# Mutating an antibody against phosphotransferase component IIB

The target, phosphotransferase system component IIB from Halobacteria: MTTKNILVVCGTSVATSTVVKEALKEKLPERGLDIGTIAKAKATEAPGKVSSGNFDLIVTTTQLNQDKFDIPVIHTTAFMTGIGQDEVLDDIAAALED

The starting antibody Fv: VH: QVQLQESGPGLVKPSETLSLTCTVSGFSVSGRFLHWVRQAPGKGLEWLGVIHYEDRTKYNTPFTSRLTISVDTSKNQFSLKLSSVTAADTAVYYCARTERLAFDHWGQGTLVTVSS VL: EIVLTQSPDFQSVTPKEKVTITCRASQSVGNNLHWYQQKPDQSPKLLIKHISTLESGIPSRFSGSGSGTDFTLTINSLEAEDAATYYCQQHQEGRWTFGQGTKLEIK

Co-folded model of the target and the binder:
């Protein structure tokens, strides 16, 4: 119902975060979510971006300390491996659906 | 006003199929995360499974071979079938909804007794 | 699979005292930790979501805290109506699980 903003965190490259962002942009609306901003950050930038932005969820390909964030954090490599994407997208939808 | 209401037989014979329906009002079953949870007498809550849009389901591991959850969007209902029941399946069965991973609304529960 | 272990299983409590119930997760659950109250012969009721956020209509004497694997539900100045069983719950990788429950009775 409400527009959802997502922060994608990757540890190594812009190309990795772009792959994740494009998959989310394509697949989450199919699950009935209204997606607004999908922003990208490196792990070191994530706390600042979350505190200064209006994000509903973090999707990360690298290890993050979940205790530093007051929004859900989903760690996955499924978009890179191609294995288990639908299950991860369902978990993302469960975390965002209000 | 959001409401969920369980209905179905309160007595089921061993080896038969337990079948329950949850009737929902105040929201559409379409696109929601809708669950069955049970509670054996004197015991804690046990999550059975969930259904989401396009009939995607996830079942708790012990029930994967016996449990079917389905939705009927035209009646705004979802249902549970649990096959091959035994006395261990005697419990209060709840239907429930999650919002942002928390169970925000529950049905009143219905006792199902498995007895010959 | 994540196991949630509550402590104590049972506590006999005096009205107006502070009551603390703990929930320990077998691995980190982030902020996906929620608390429910279930009175006899009733459905569970959501009290607290995401560790510390009070659900609408819940009295302010209830609070939640914790992080990582260790979480606490606190009832400041217990009321007689708070006699119930309390459950914690988490979600991870498509599975929802509950703690075994903590029963509070009034002395």

The site includes a target helix bearing Asp90, Asp91, Ala94 and Ala95, the acidic tail of Glu97 and Asp98, nearby Arg31, and the loop around Asp70. Numbering is sequential along each chain, and antibody residues are marked heavy or light. Every structure and outcome here comes from computation, not from an assay. The starting antibody is our first baseline.

## Heavy H52K + R100Y

Q: Heavy His52 has no consistent partner, while heavy Arg100 forms a salt bridge with target Asp56 and a backbone hydrogen bond with Glu97. What do lysine and tyrosine do here?

A: They are predicted to diminish binding sharply. The mutant cannot be placed reliably, so contacts offer no explanation.

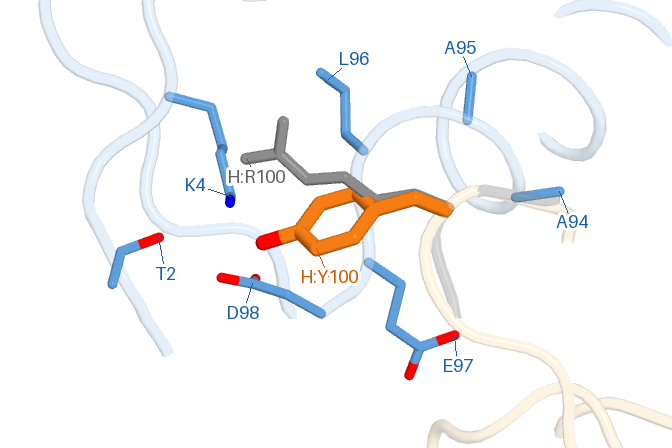
Heavy R100Y overlaid on the baseline pose near target Lys4, Glu97 and Asp98, with the old side chain gray, the new orange and the target blue. Dashes in these pictures mark polar contacts in a single prediction; the text counts only contacts that most of the models share.

## Light E93H

Q: Light Glu93 grazes target Asp91. Does a change to histidine matter?

A: It is predicted to boost binding and becomes the baseline. Contact remains marginal, so the likely benefit is removing a negative charge beside an acidic helix.

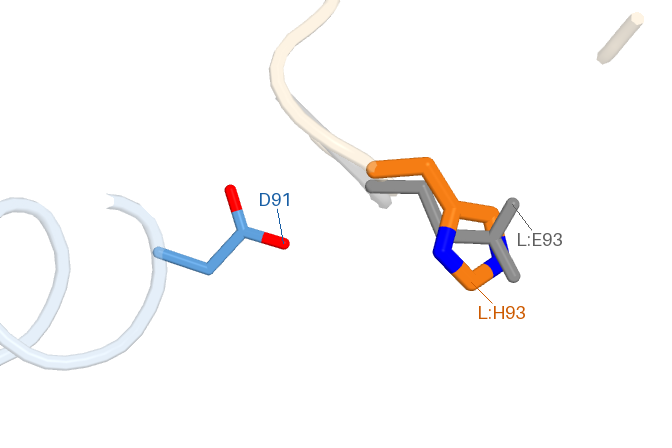
Light E93H beside target Asp91.

## Heavy G31K + R32K + Y53D

Q: Heavy Gly31 skims target Glu97, heavy Arg32 hydrogen-bonds to target Asp98's backbone, and heavy Tyr53 rests against target Glu30 and Arg31. How do two lysines and an aspartate fare?

A: Predicted binding diminishes greatly, with no dependable pose. Losing the aromatic ring may contribute, but the effects cannot be separated.

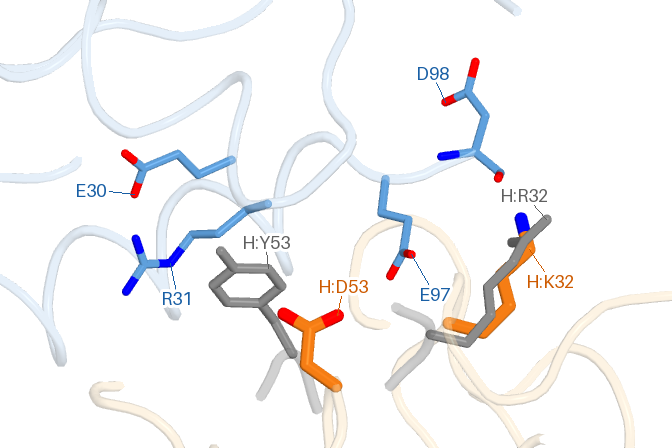
Heavy R32K and Y53D overlaid on the baseline pose near target Glu30, Arg31, Glu97 and Asp98.

## Heavy F33H + Y53K + L101W

Q: Heavy Phe33 and Leu101 together cover target Ala93 through Ala95, while heavy Tyr53 meets target Arg31. What if all three change?

A: The mutant is predicted to diminish binding severely, and its placement is uncertain. Tryptophan might crowd the alanines, and lysine might repel target Arg31.

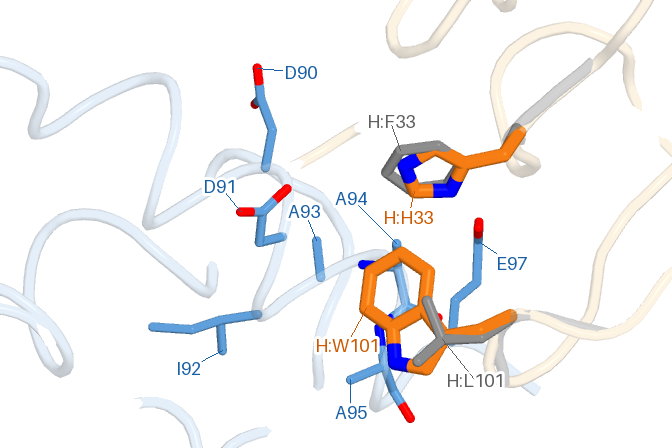
Heavy L101W and F33H overlaid on the baseline pose around target Ala93, Ala94 and Ala95.

## Heavy H52N + R100E

Q: In this baseline, heavy His52 brushes target Arg31, Asp90 and Ala93, and heavy Arg100 pairs with target Asp98. What about asparagine and glutamate?

A: Expected binding diminishes steeply. No convincing pose emerges, though glutamate could plausibly repel the acidic tail.

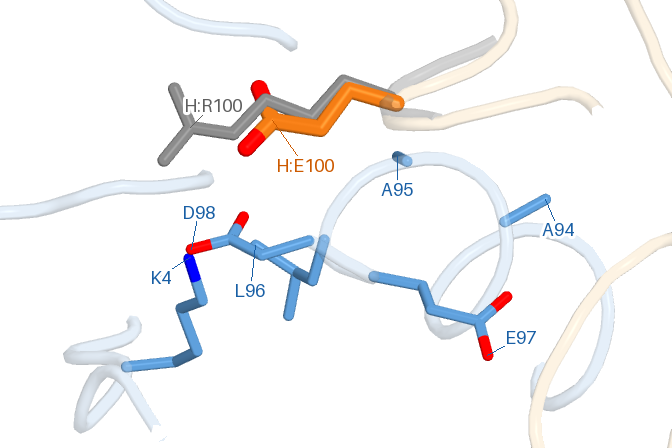
Heavy R100E overlaid on the baseline pose near target Lys4, Glu97 and Asp98.

## Heavy R100K

Q: Lysine keeps the positive charge. Can it replace heavy Arg100 against target Glu97 and Asp98?

A: Here it is predicted to diminish binding substantially. The backbone bond to target Glu97 survives, but the Asp98 salt bridge disappears and the antibody shifts. This particular baseline may depend on arginine's reach.

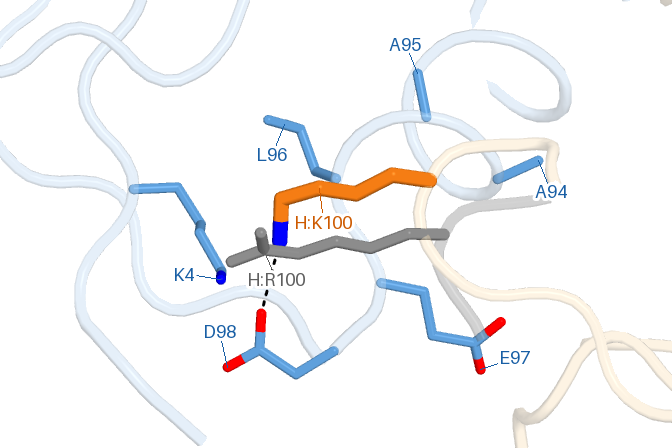
Heavy R100K near target Lys4, Glu97 and Asp98.

## Heavy H52R + heavy E99K + light H93Y

Q: Heavy Glu99 lies against target Asp98, while heavy His52 and light His93 make only glancing contacts. What do arginine at 52, lysine at 99 and tyrosine at 93 bring?

A: Together they are predicted to diminish binding sharply. Heavy Lys99 hydrogen-bonds to target Asp98's backbone, and light Tyr93 stays peripheral. Heavy Arg52 bonds to target Arg31's backbone but brings two positive charges together, a possible cost.

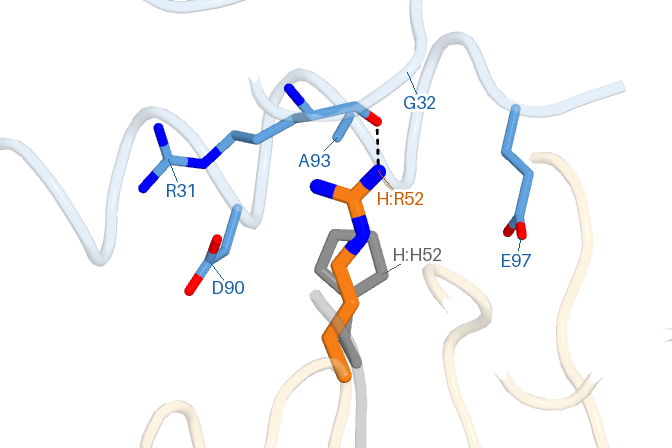
Heavy H52R near target Arg31 and Asp90.

## Heavy E99K + light G30N

Q: Heavy Glu99 contacts target Asp98, and light Gly30 just reaches target Gln66. What happens with lysine and asparagine?

A: The pair is predicted to boost binding greatly and becomes the baseline. Light Asn30 hydrogen-bonds to target Gln66 and touches Val73, while heavy Lys99 stays against target Asp98. The antibody repositions, and heavy Lys58 gains a salt bridge to target Glu87. Better charge matching and added loop contact may both help.

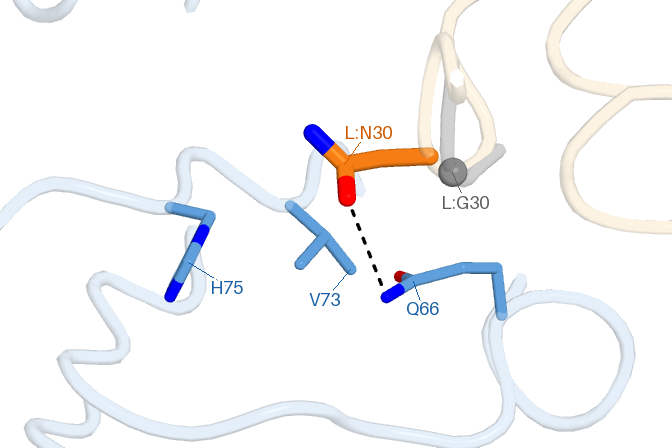
Light G30N near target Gln66, Val73 and His75, with the earlier antibody overlaid on the new pose.

## Heavy F33Y + light N30G

Q: Heavy Phe33 covers target Ala93, Ala94 and Glu97, and light Asn30 holds target Gln66. Suppose we add a hydroxyl to one and return the other to glycine?

A: Modelled binding diminishes markedly. Heavy Tyr33 loses target Ala93, and light Gly30 loses the side-chain bond to target Gln66. Either loss could be responsible.

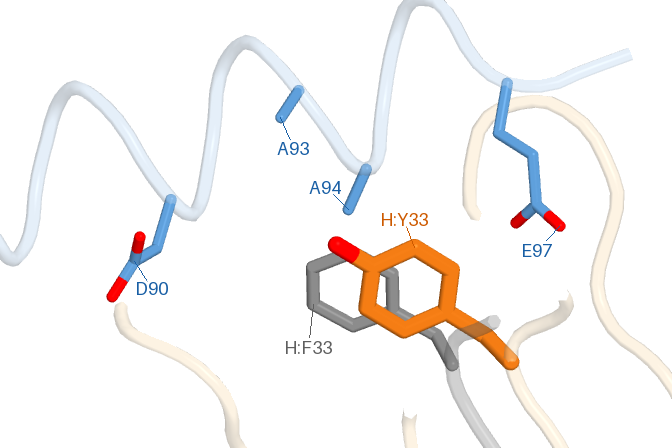
Heavy F33Y near target Ala93, Ala94 and Glu97.

## Light H91K

Q: Light His91 hydrogen-bonds to target Asp91. How does lysine suit that acidic partner?

A: It is predicted to diminish binding strongly, leaving no trustworthy pose. Histidine's shape and bonding geometry may matter more here than a full positive charge.

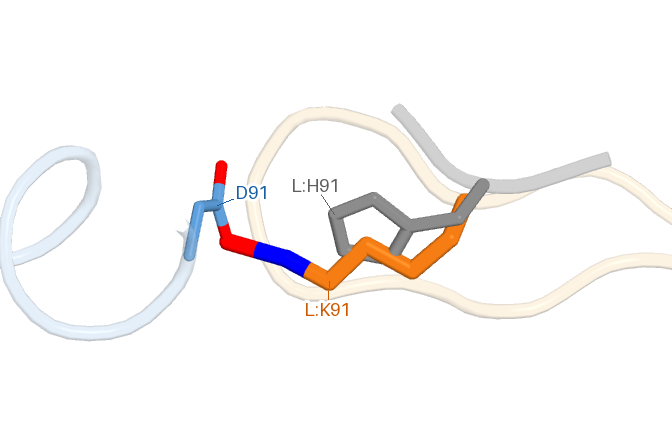
Light H91K beside target Asp91.

## Heavy R100K + light N30G

Q: Heavy Arg100 now touches target Pro72 as well as Glu97, and light Asn30 meets target Gln66 and Val73. What follows from lysine and glycine?

A: Predicted binding diminishes considerably. Heavy Lys100 keeps its backbone bond but loses target Pro72, and light Gly30 scarcely reaches target Gln66. A looser hold on this region is a plausible cause.

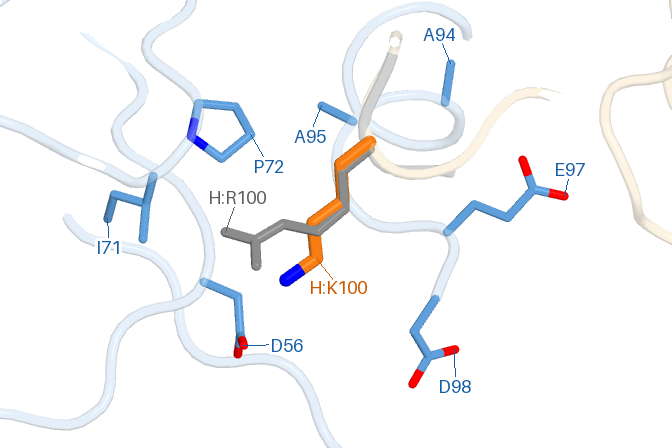
Heavy R100K near target Pro72, Glu97 and Asp98.

## Light N31D + G94L

Q: Light Asn31 hydrogen-bonds to the target backbone at Phe69, Ile71 and Val73, and light Gly94's backbone bonds to target Asp91. How do aspartate and leucine compare?

A: They are predicted to diminish binding severely, with the pose unresolved. Aspartate lacks asparagine's hydrogen-bond donor, and leucine may strain a loop shaped around glycine.

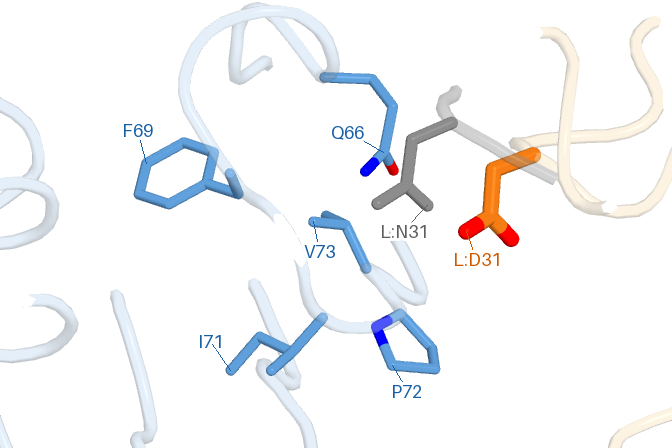
Light N31D near target Phe69, Ile71 and Val73.

## Heavy Y53E

Q: Heavy Tyr53 leans on target Arg31 and hydrogen-bonds to it and to target Asp90. What does glutamate do between them?

A: Computed binding diminishes sharply. Glutamate finds no lasting contact, probably because it lacks the ring's reach and surface and is repelled by target Asp90.

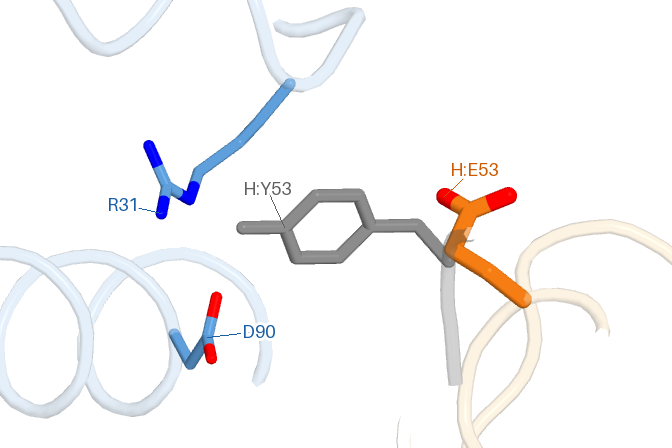
Heavy Y53E near target Arg31 and Asp90.

## Heavy R100Y + light H50Y + light T53V

Q: Heavy Arg100 and light His50 both touch target Pro72, while light Thr53 grazes target Asp70. What comes of more hydrophobic side chains?

A: This mutant is predicted to diminish binding greatly. Heavy Tyr100 spreads along the target's tail, light Tyr50 keeps target Pro72, and light Val53 meets target Asp70. However, light Asn31 and Asn32 lose bonds to the target backbone. Those losses, or the missing positive charge, may outweigh the added packing.

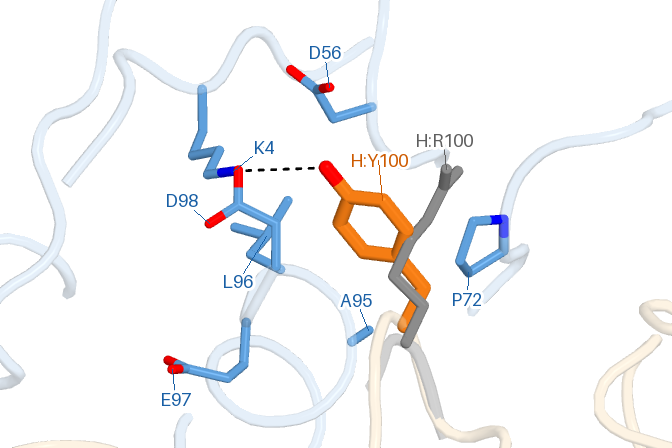
Heavy R100Y near target Lys4, Pro72 and Ala95 through Asp98.

## Heavy R100K + light T53Y + light Q92S

Q: Heavy Arg100 meets target Pro72 and Glu97, light Thr53 skims target Asp70, and light Gln92 has no regular partner. What about lysine, tyrosine and serine?

A: The combination is predicted to boost binding and becomes the baseline. Light Tyr53 lies against target Phe69 and Asp70, heavy Lys100 retains arginine's contacts, and light Ser92 remains unengaged. The new aromatic packing is a likely contributor, though no mutant isolates it.

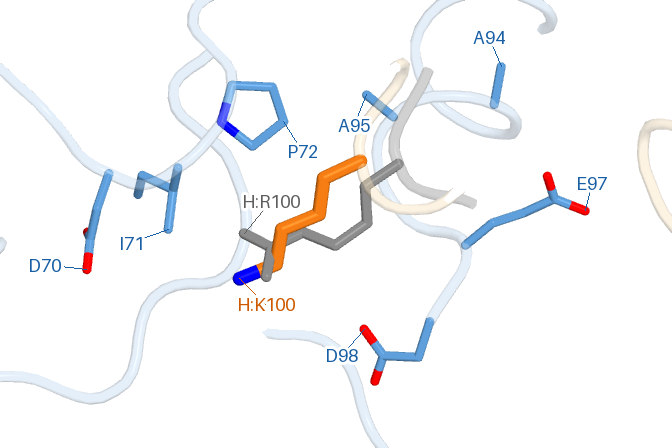
Heavy R100K near target Asp70, Pro72 and Glu97.

## What this target wants

The best design carries heavy E99K + R100K and light G30N + T53Y + Q92S + E93H, and is predicted to bind far better than the start.

Its sequence: VH: QVQLQESGPGLVKPSETLSLTCTVSGFSVSGRFLHWVRQAPGKGLEWLGVIHYEDRTKYNTPFTSRLTISVDTSKNQFSLKLSSVTAADTAVYYCARTKKLAFDHWGQGTLVTVSS VL: EIVLTQSPDFQSVTPKEKVTITCRASQSVNNNLHWYQQKPDQSPKLLIKHISYLESGIPSRFSGSGSGTDFTLTINSLEAEDAATYYCQQHSHGRWTFGQGTKLEIK

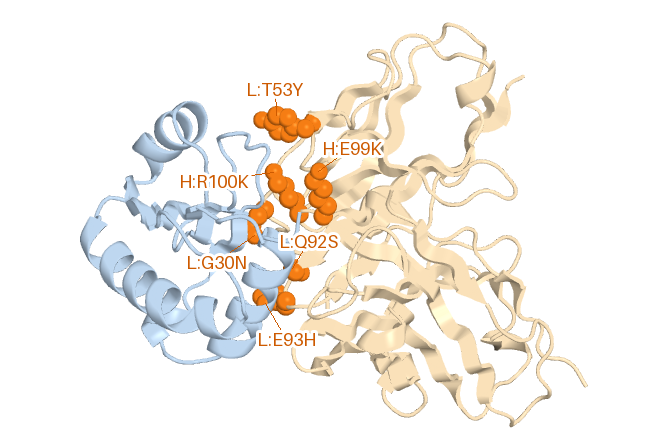
The final complex, with the target pale blue, the antibody pale orange and the mutated side chains as orange spheres.

Along the acidic helix and tail, the predictions favor shedding negative charge at light 93 and probably heavy 99, while heavy Arg32, Arg56 and Lys58 supply salt bridges. Hydrophobic heavy Phe33, heavy Leu101 and light Trp96 cover the helix's alanines. Single mutations support keeping heavy Tyr53 against target Arg31 and light His91 against target Asp91.

From target Phe69 to Val73, the favored design uses light Asn31 and Asn32 for hydrogen bonds to the backbone, with light Asn30, His50 and Tyr53 adding packing. Heavy 100 appears to prefer a positive side chain, with lysine's acceptability depending on its surroundings.

The predictions argue against acids at heavy 53 and, less directly, against bulky positive residues at heavy 52. They also discourage trading a fitted ring for a charge merely because an opposite charge lies nearby.